Target, a DUF4364 domain-containing protein from Peptoniphilus (possibly a single domain of it): METLNISELAQNKLILLFIIKGADNLFTEEELTSFILEREILNFFLFKQYISELLESNFIIFDSKNNYHITEDGKNALELFIENIPVEIKDKIIPSIMLFKRNKTSEKSVLSSYYKDEFERFFVNLTLKESENDILNLTLEVPNEDYAKSICENFKNNPDDFYLNIINYFD

Starting binder, a 116-residue nanobody (VHH): QVQLQESGGGLVQPGGSLRLSCAASGDVSSLIAEGWYRQSPGKQRELVATININGKKIHVYSVKGRFTISRENAKNAWYLQMNSLKPEDTGVYYCHALDEDLSISWGQGTQVTVSS

Predicted structure:
Amino acid sequence: METLNISELAQNKLILLFIIKGADNLFTEEELTSFILEREILNFFLFKQYISELLESNFIIFDSKNNYHITEDGKNALELFIENIPVEIKDKIIPSIMLFKRNKTSEKSVLSSYYKDEFERFFVNLTLKESENDILNLTLEVPNEDYAKSICENFKNNPDDFYLNIINYFD
Amino acid sequence: QVQLQESGGGLVQPGGSLRLSCAASGDVSSLIAEGWYRQSPGKQRELVATININGKKIHVYSVKGRFTISRENAKNAWYLQMNSLKPEDTGVYYCHALDEDLSISWGQGTQVTVSS
């Protein structure tokens, strides 16, 4: 079945609606800006232009919490054209949306440690929890103690990037 | 740059039928979706039905099974067949269209009144 081909401009606006709706309207202006720019979804000028046009068309609004909120009109447009967003784009963005929602709604615990076994091998244990649930639990053999320390420190400093990179590797 | 003209509104008894028409003129080649909104007394304007260029249709739940949107590409026109009309269907019905930039154009509205 062939899908309707829409303009790149319309597709990008639909991607913004998809992101805002997918995040349950939890993005502030600053958070959405960072989300879009860090993932190079749009440059800053295009992002600001398209957000302004979506606001003007009443497809999104600011709610009382200074969050972007998709309107019923925006949901209807998104439902009508959801198939015009390439599956590979949706699949690439969904993990980031899910991580944002989890970070916004849950308290996190980041645990990292390493140990040396009876055969002089080094292992790292990396755990990311949200509330009581394990999100990531990884044990990995590493070449030496300096490597183990580096991985644990990097994980502790950048746990979300670590998790997201693992998810995206399996795409 | 798209002009929209509604017709077909009026007064009808409960259980009756009406057919609304919208004719589009101007830069109609840019349109990717067409549809109908309504504004009932004391309420905000709400979507009734919409159809995209591939024929995918959305009807709001309250009218599903009773209202049918259709499009006649050769005439740049679309229609809302309204059957089994109820007093709560009373309102001003607006045709609308989306262009390839997701910009909205509106008609002027046509009154539909369902009363005995």

The site is largely helical. Target Leu80 and Phe81 offer a nonpolar surface to the binder's CDR1 and CDR2, with the polar target residues Asp73, Asn76 and Glu79 alongside. CDR3 lies against target Leu9, Ala10, Lys13 and Leu14, and the target's loops contribute Leu4, Ser7 and Phe59. Numbering is sequential along each chain and follows no antibody scheme. All structures and effects here are computed, and none comes from a binding measurement. Each trial is compared with the parent sequence, the best design up to that point.

Trial 1 makes the substitutions I32M and N54G, and their predicted effect on binding is about neutral. In CDR1, Met32 rests against target Phe81 as Ile32 does, one nonpolar side chain standing in for another. In CDR2, Gly54 gives up the contact that Asn54 makes with target Leu4, which suggests that this contact is worth little. The parent sequence is unchanged.

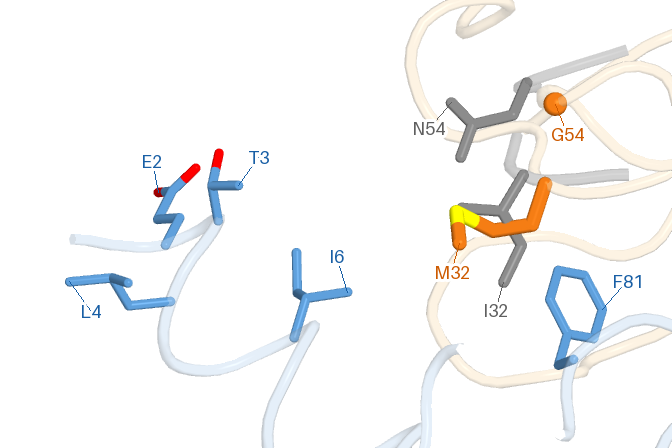
I32M and N54G near target Leu4, Ile6 and Phe81, with old side chains in gray, new ones in orange and target residues in blue. Each close-up shows one of several predicted models, with close polar atoms joined by dashes; some don't hold up in repeat predictions, and the text doesn't count them.

In trial 2, introducing A33G and I51L is predicted to impair binding. The methyl group of binder Ala33 touches target Phe81, and glycine has no side chain to replace it. Binder position 51 makes no lasting target contact as either isoleucine or leucine. The lost methyl is the visible explanation, though greater backbone flexibility or altered packing within the nanobody could also contribute. Neither substitution is kept.

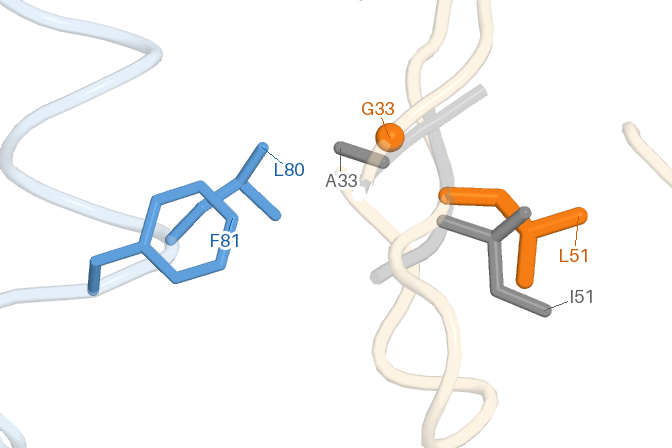
A33G and I51L, shown with target Leu80 and Phe81.

Trial 3 introduces I32T, N52D and I58V, which greatly decrease the predicted affinity. The variant cannot be placed reliably on the target, so only the old contacts offer clues. Binder Asn52 hydrogen-bonds to the backbone of target Leu80 and lies against that residue and Phe81. Aspartate lacks the amide's hydrogen donor and would bring a charge to a nonpolar surface. Binder Thr32 would add polarity beside target Phe81, while Val58 has less reach toward target Glu79 and Leu80. Any of these could be responsible, and all are discarded.

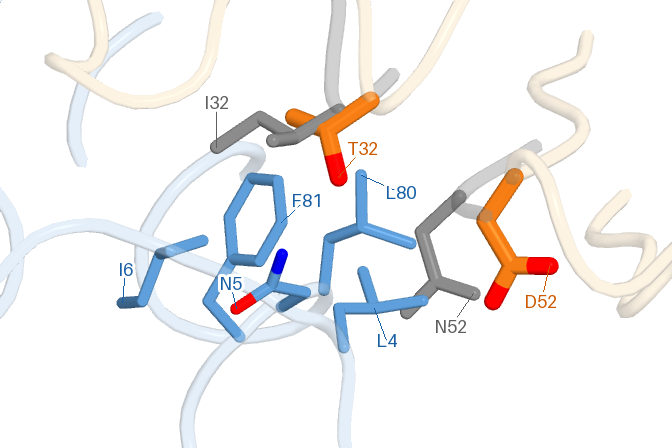
I32T and N52D beside target Ile6, Leu80 and Phe81.

The variant in trial 4, with I32K and L102E, is predicted to bind far worse. It too has no dependable binding orientation. In the parent sequence, CDR3 Leu102 nestles among target Ala10, Lys13, Leu14 and Phe81, and binder Ile32 meets the same aromatic ring. Both substitutions put a charge where a hydrocarbon sits. The cost of stripping water from those charges probably outweighs any attraction between binder Glu102 and target Lys13. The parent sequence stays.

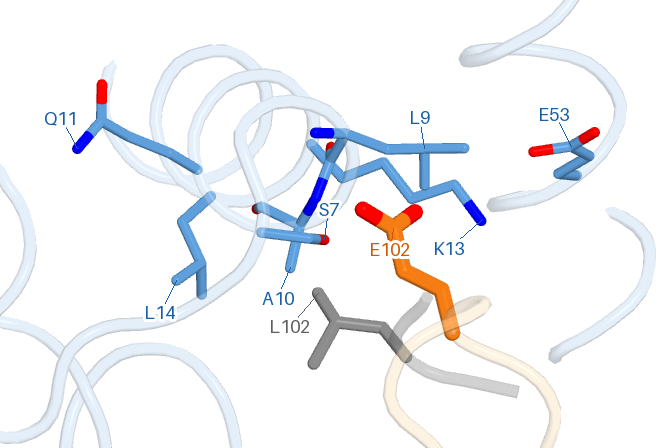
L102E among target Ala10, Lys13 and Leu14, with the variant superimposed on the parent's pose.

Trial 5 combines I58L, E100V and I104N, and the predicted effect on binding is positive. Binder Leu58 keeps the isoleucine's contacts with target Glu79 and Leu80. In CDR3, Val100 trades the glutamate's backbone hydrogen bond to target Ser7 for nonpolar contact with target Ile6. Asn104 stays against target Phe59 and adds a hydrogen bond to the backbone of target Ser57, which an isoleucine side chain cannot make. Elsewhere, binder Leu98 reaches target Phe59, while binder Tyr37 loses its hydrogen bond to target Asp73 and Asn52 its packing against target Leu80. The new CDR3 contacts are a plausible source of the gain, though no substitution is tested alone. All three enter the parent sequence.

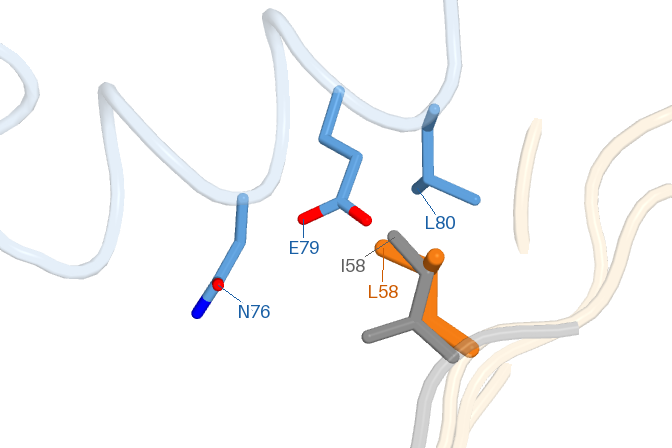
I58L next to target Asn76, Glu79 and Leu80.

In trial 6, I32L and T50Y together are predicted to impair binding severely. Binder Leu32 touches target Ile6 and Phe81, as Ile32 does in the current parent sequence, and binder Tyr50 takes over the threonine's contact with target Leu80. Binder Asn52 even regains its packing there. The contacts do not explain the drop, although crowding by the much larger tyrosine is one possibility. Both substitutions are dropped.

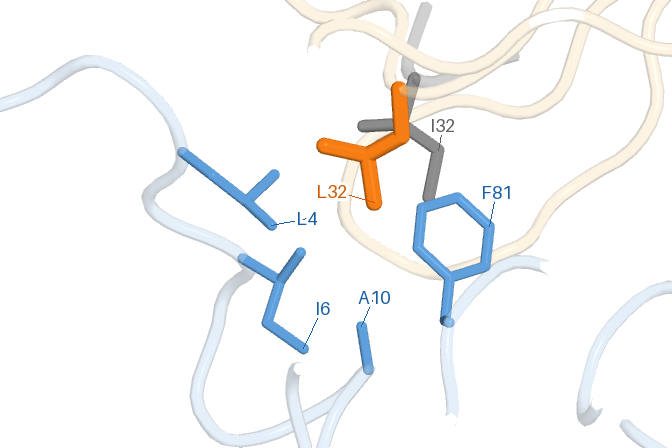
I32L with target Leu4, Ile6, Ala10 and Phe81.

Trial 7 introduces I32F, L58F and V100L, which sharply decrease the expected affinity. No reliable complex emerges. In the parent sequence, binder Ile32 and Val100 both touch target Ile6, with Ile32 also against target Phe81, and binder Leu58 covers target Glu79 and Leu80. Every replacement is still nonpolar but larger, so the likely problem is fit: hydrophobic bulk helps only where there is room for it. Nothing is carried forward.

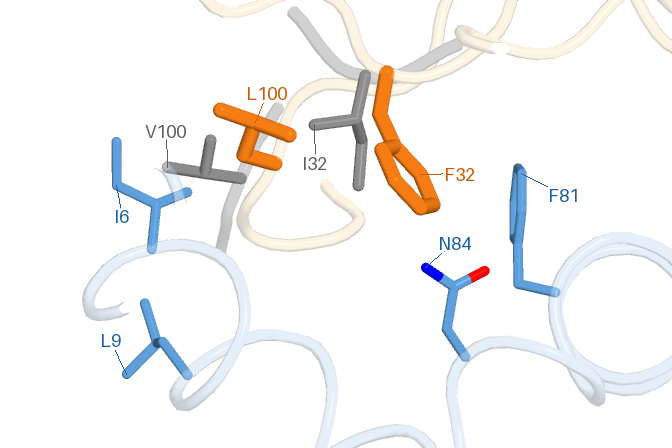
I32F and V100L near target Ile6, Leu9 and Phe81.

The variant in trial 8 carries I53Y and S103R and is predicted to bind far better. By this stage, CDR2 Ile53 has no persistent contact with the target. Tyr53 lies against target Leu4, Asn5 and Phe81 and hydrogen-bonds to target Asn5 and Asn84, so a ring with a polar tip appears well matched to this mixed surface. In CDR3, Ser103 only grazes target Ser57, whereas Arg103 forms a salt bridge with target Glu53, despite approaching the like charge of target Lys13. Binder Ile32 also gains target Leu4, and binder Val100 and Asp101 gain hydrogen bonds to target Ser7. Both substitutions turn underused positions into contacts, and their shares cannot be separated. Both join the parent sequence.

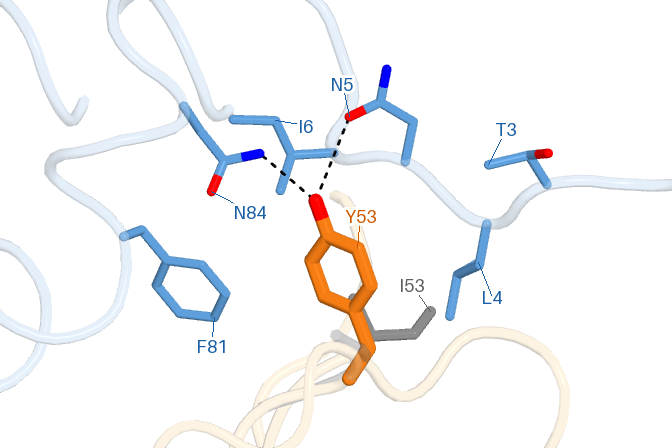
I53Y with target Leu4, Asn5, Phe81 and Asn84.

Trial 9 makes V100A and D101Q, and the predicted effect on binding is negative. Binder Ala100 preserves the valine's backbone hydrogen bonding to target Ser7. Gln101 keeps the backbone hydrogen bond with target Lys13 but loses the aspartate's bond to target Ser7. Binder Tyr53 also loses its hydrogen bond to target Asn5, and Arg103 moves away from both target Glu53 and Lys13. The short, charged aspartate may help hold CDR3 in position, in a way that the longer, neutral glutamine does not. The parent sequence is retained.

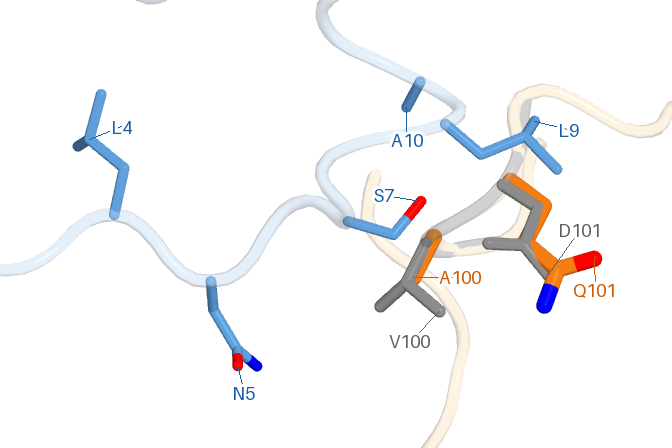
V100A and D101Q beside target Ser7, Leu9 and Ala10.

In trial 10, introducing N52L, L98I and V100Y is predicted to impair binding. Binder Leu52 still touches target Leu80 and Phe81 but cannot donate the asparagine's hydrogen bond to the target backbone. Binder Ile98 makes firmer contact with target Phe81 than Leu98 does, and Tyr100 adds packing against target Ser7 while keeping the backbone bonds. Binder Tyr37 gains a hydrogen bond to target Asn76, and Leu102 reaches target Phe59. CDR1 loosens, however, with Ile32 leaving target Leu4 and Ile6, and Ala33 leaving target Phe81. The losses seem to outweigh the gains, and none of the substitutions is kept.

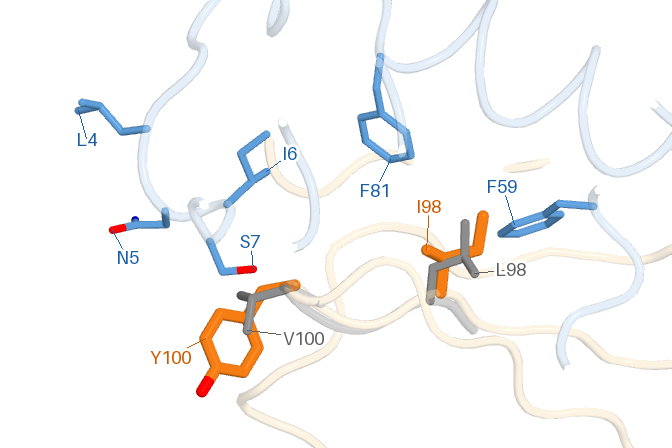
V100Y and L98I near target Ser7, Phe59 and Phe81.

Trial 11 introduces N52V and K56V, which greatly decrease the predicted affinity. In the parent sequence, these CDR2 side chains hydrogen-bond to the target backbone, Asn52 at Leu80 and Lys56 at Glu79. Valine can make neither bond. Binder Val52 touches only target Phe81, and Val56 has no consistent partner. Binder Tyr53 exchanges its bonds to target Asn5 and Asn84 for one to the backbone of target Leu4, and binder Ile32 loses target Ile6. This suggests that the polar side chains help position the whole loop. The parent sequence stands.

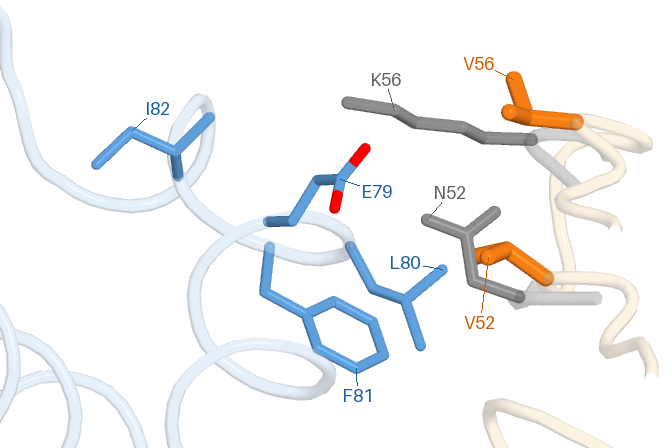
N52V and K56V alongside target Glu79, Leu80 and Phe81.

The variant in trial 12, with L58W and D101Q, is predicted to bind far worse. Binder Leu58 fits against target Asn76, Glu79 and Leu80, but the larger Trp58 only brushes the first two. Binder Gln101 again lacks the bond to target Ser7. Binder Lys56 and Tyr53 lose their hydrogen bonds to target Glu79 and Asn5, respectively, although Tyr37 recovers its bond to target Asp73. The drop exceeds that of trial 9, which shares D101Q, hinting that the tryptophan adds a cost of its own. Both substitutions are discarded.

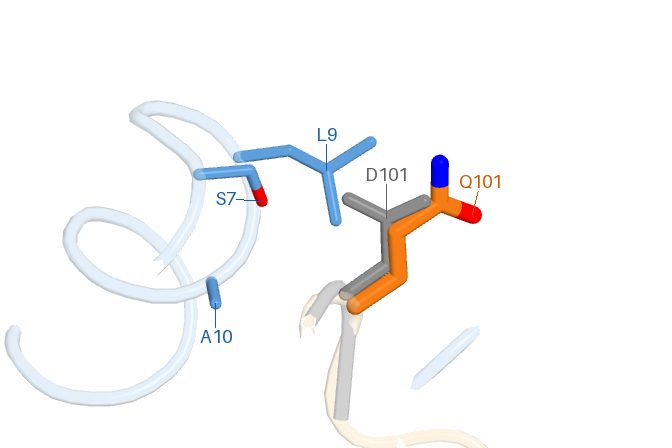
D101Q with target Ser7, Leu9 and Ala10.

Trial 13 combines S29Y, L31I and N104Y, and the predicted effect on binding is strongly negative. In CDR1, Tyr29 loses the serine's faint contact with target Leu4, and position 31 remains marginal as isoleucine. Binder Tyr104 lies against target Ser57 and Phe59 but gives up the asparagine's hydrogen bond to the Ser57 backbone. Also lost are the framework salt bridge from Arg45 to target Asp73, the contact of binder Ile32 with target Ile6 and the bond from binder Tyr53 to target Asn5, while binder Tyr37 gains a bond to target Asp73. Together with trial 5, this suggests that a small hydrogen-bonding side chain suits position 104 better than a bulkier one. The parent sequence is unchanged.

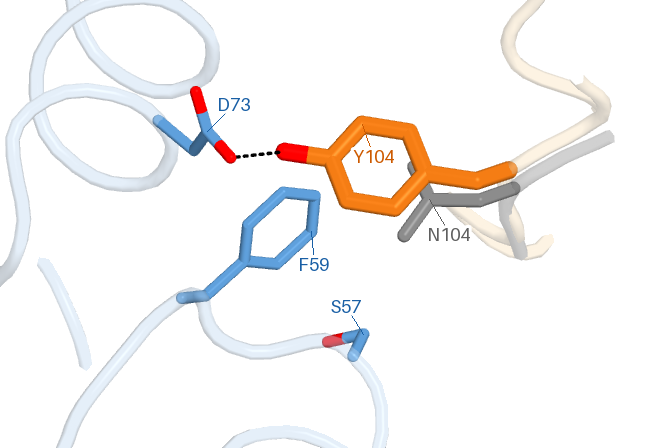
N104Y near target Ser57, Phe59 and Asp73.

In trial 14, introducing S29H, S30T and I32V is predicted to improve binding. Binder His29 only skims target Leu4, like the serine before it, and position 30 stays clear of the target. Val32 keeps the isoleucine's contacts with target Leu4, Ile6 and Phe81, while binder Leu102 loses its contact with target Lys13. No new contact accounts for the gain, which might reflect a subtle change in the shape or fit of CDR1. All three substitutions pass into the parent sequence.

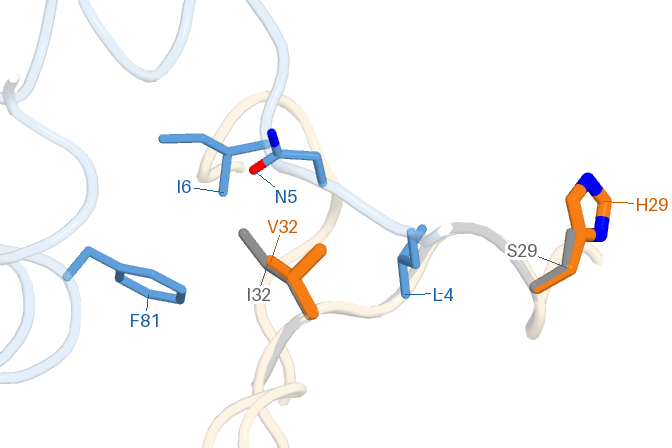
I32V and S29H beside target Leu4, Ile6 and Phe81.

Trial 15 introduces N52F and L58Y, which sharply decrease the predicted affinity. The nanobody shifts on the target. Binder Phe52 loses the backbone hydrogen bond and the contact with target Phe81, settling against target Asp73, Asn76, Ala77 and Leu80. Binder Tyr58 leaves the leucine's patch for target Glu72. Framework Tyr37 and Leu47 move toward target Asn58, with Tyr37 bonding to the backbone of target Ser57, and binder Val32 and Ala33 lose target Ile6 and Phe81, respectively. The rings probably cannot fit the original arrangement, and neither is kept.

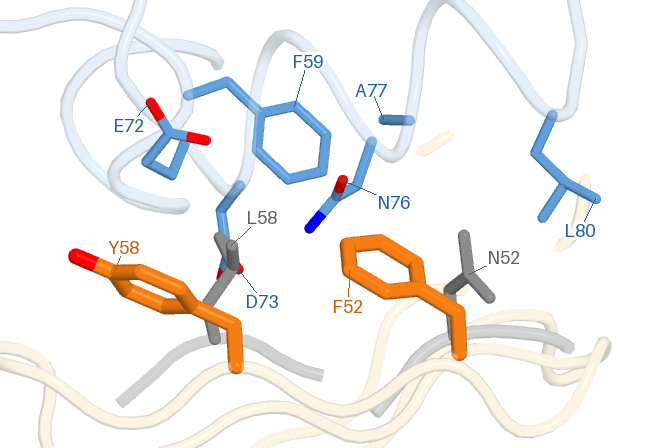
N52F and L58Y with target Glu72, Asp73, Asn76 and Leu80, the parent binder being superimposed on the new pose.

The best design overall comes from trial 14 and carries S29H, S30T, I32V, I53Y, I58L, E100V, S103R and I104N. It is predicted to bind far better than the starting nanobody, with a confidently modelled interface.

Its sequence: QVQLQESGGGLVQPGGSLRLSCAASGDVHTLVAEGWYRQSPGKQRELVATINYNGKKLHVYSVKGRFTISRENAKNAWYLQMNSLKPEDTGVYYCHALDVDLRNSWGQGTQVTVSS

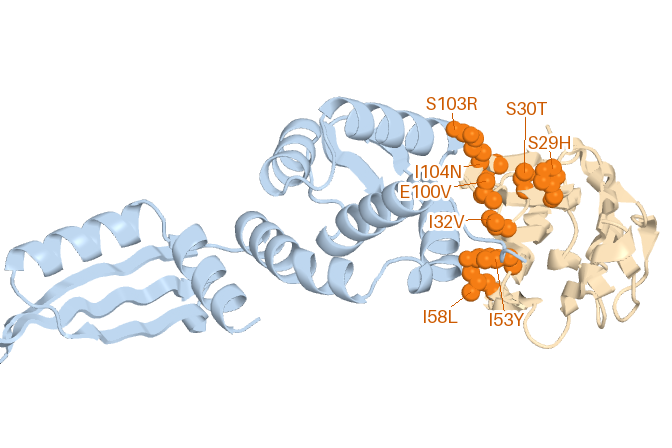
The whole final complex, with the target in pale blue, the binder in pale orange and side chains that differ from the start as orange spheres.

For this target, the predictions favor compact nonpolar side chains around its Phe81 and Leu80: Val32, Ala33, Leu58 and Leu102 in the binder, with Thr50 left small. Around that core they favor hydrogen bonds to the target backbone, from binder Asn52 to Leu80, Lys56 to Glu79 and Asn104 to Ser57. Binder Asp101 and the backbone of Val100 hold target Ser7. Large side chains are favored where they find suitable polar partners, with binder Tyr53 reaching target Asn5 and Asn84, and binder Arg103 reaching target Glu53.

The predictions disfavor variants with charges at binder positions 32 and 102, glycine at 33, aromatic rings at 32, 50, 58 or 104, or any tested replacement of Asn52, Lys56 or Asp101. Because every trial changes several residues, these preferences are inferences, best supported where the pattern recurs, as it does for keeping Asn52 and avoiding rings at position 58.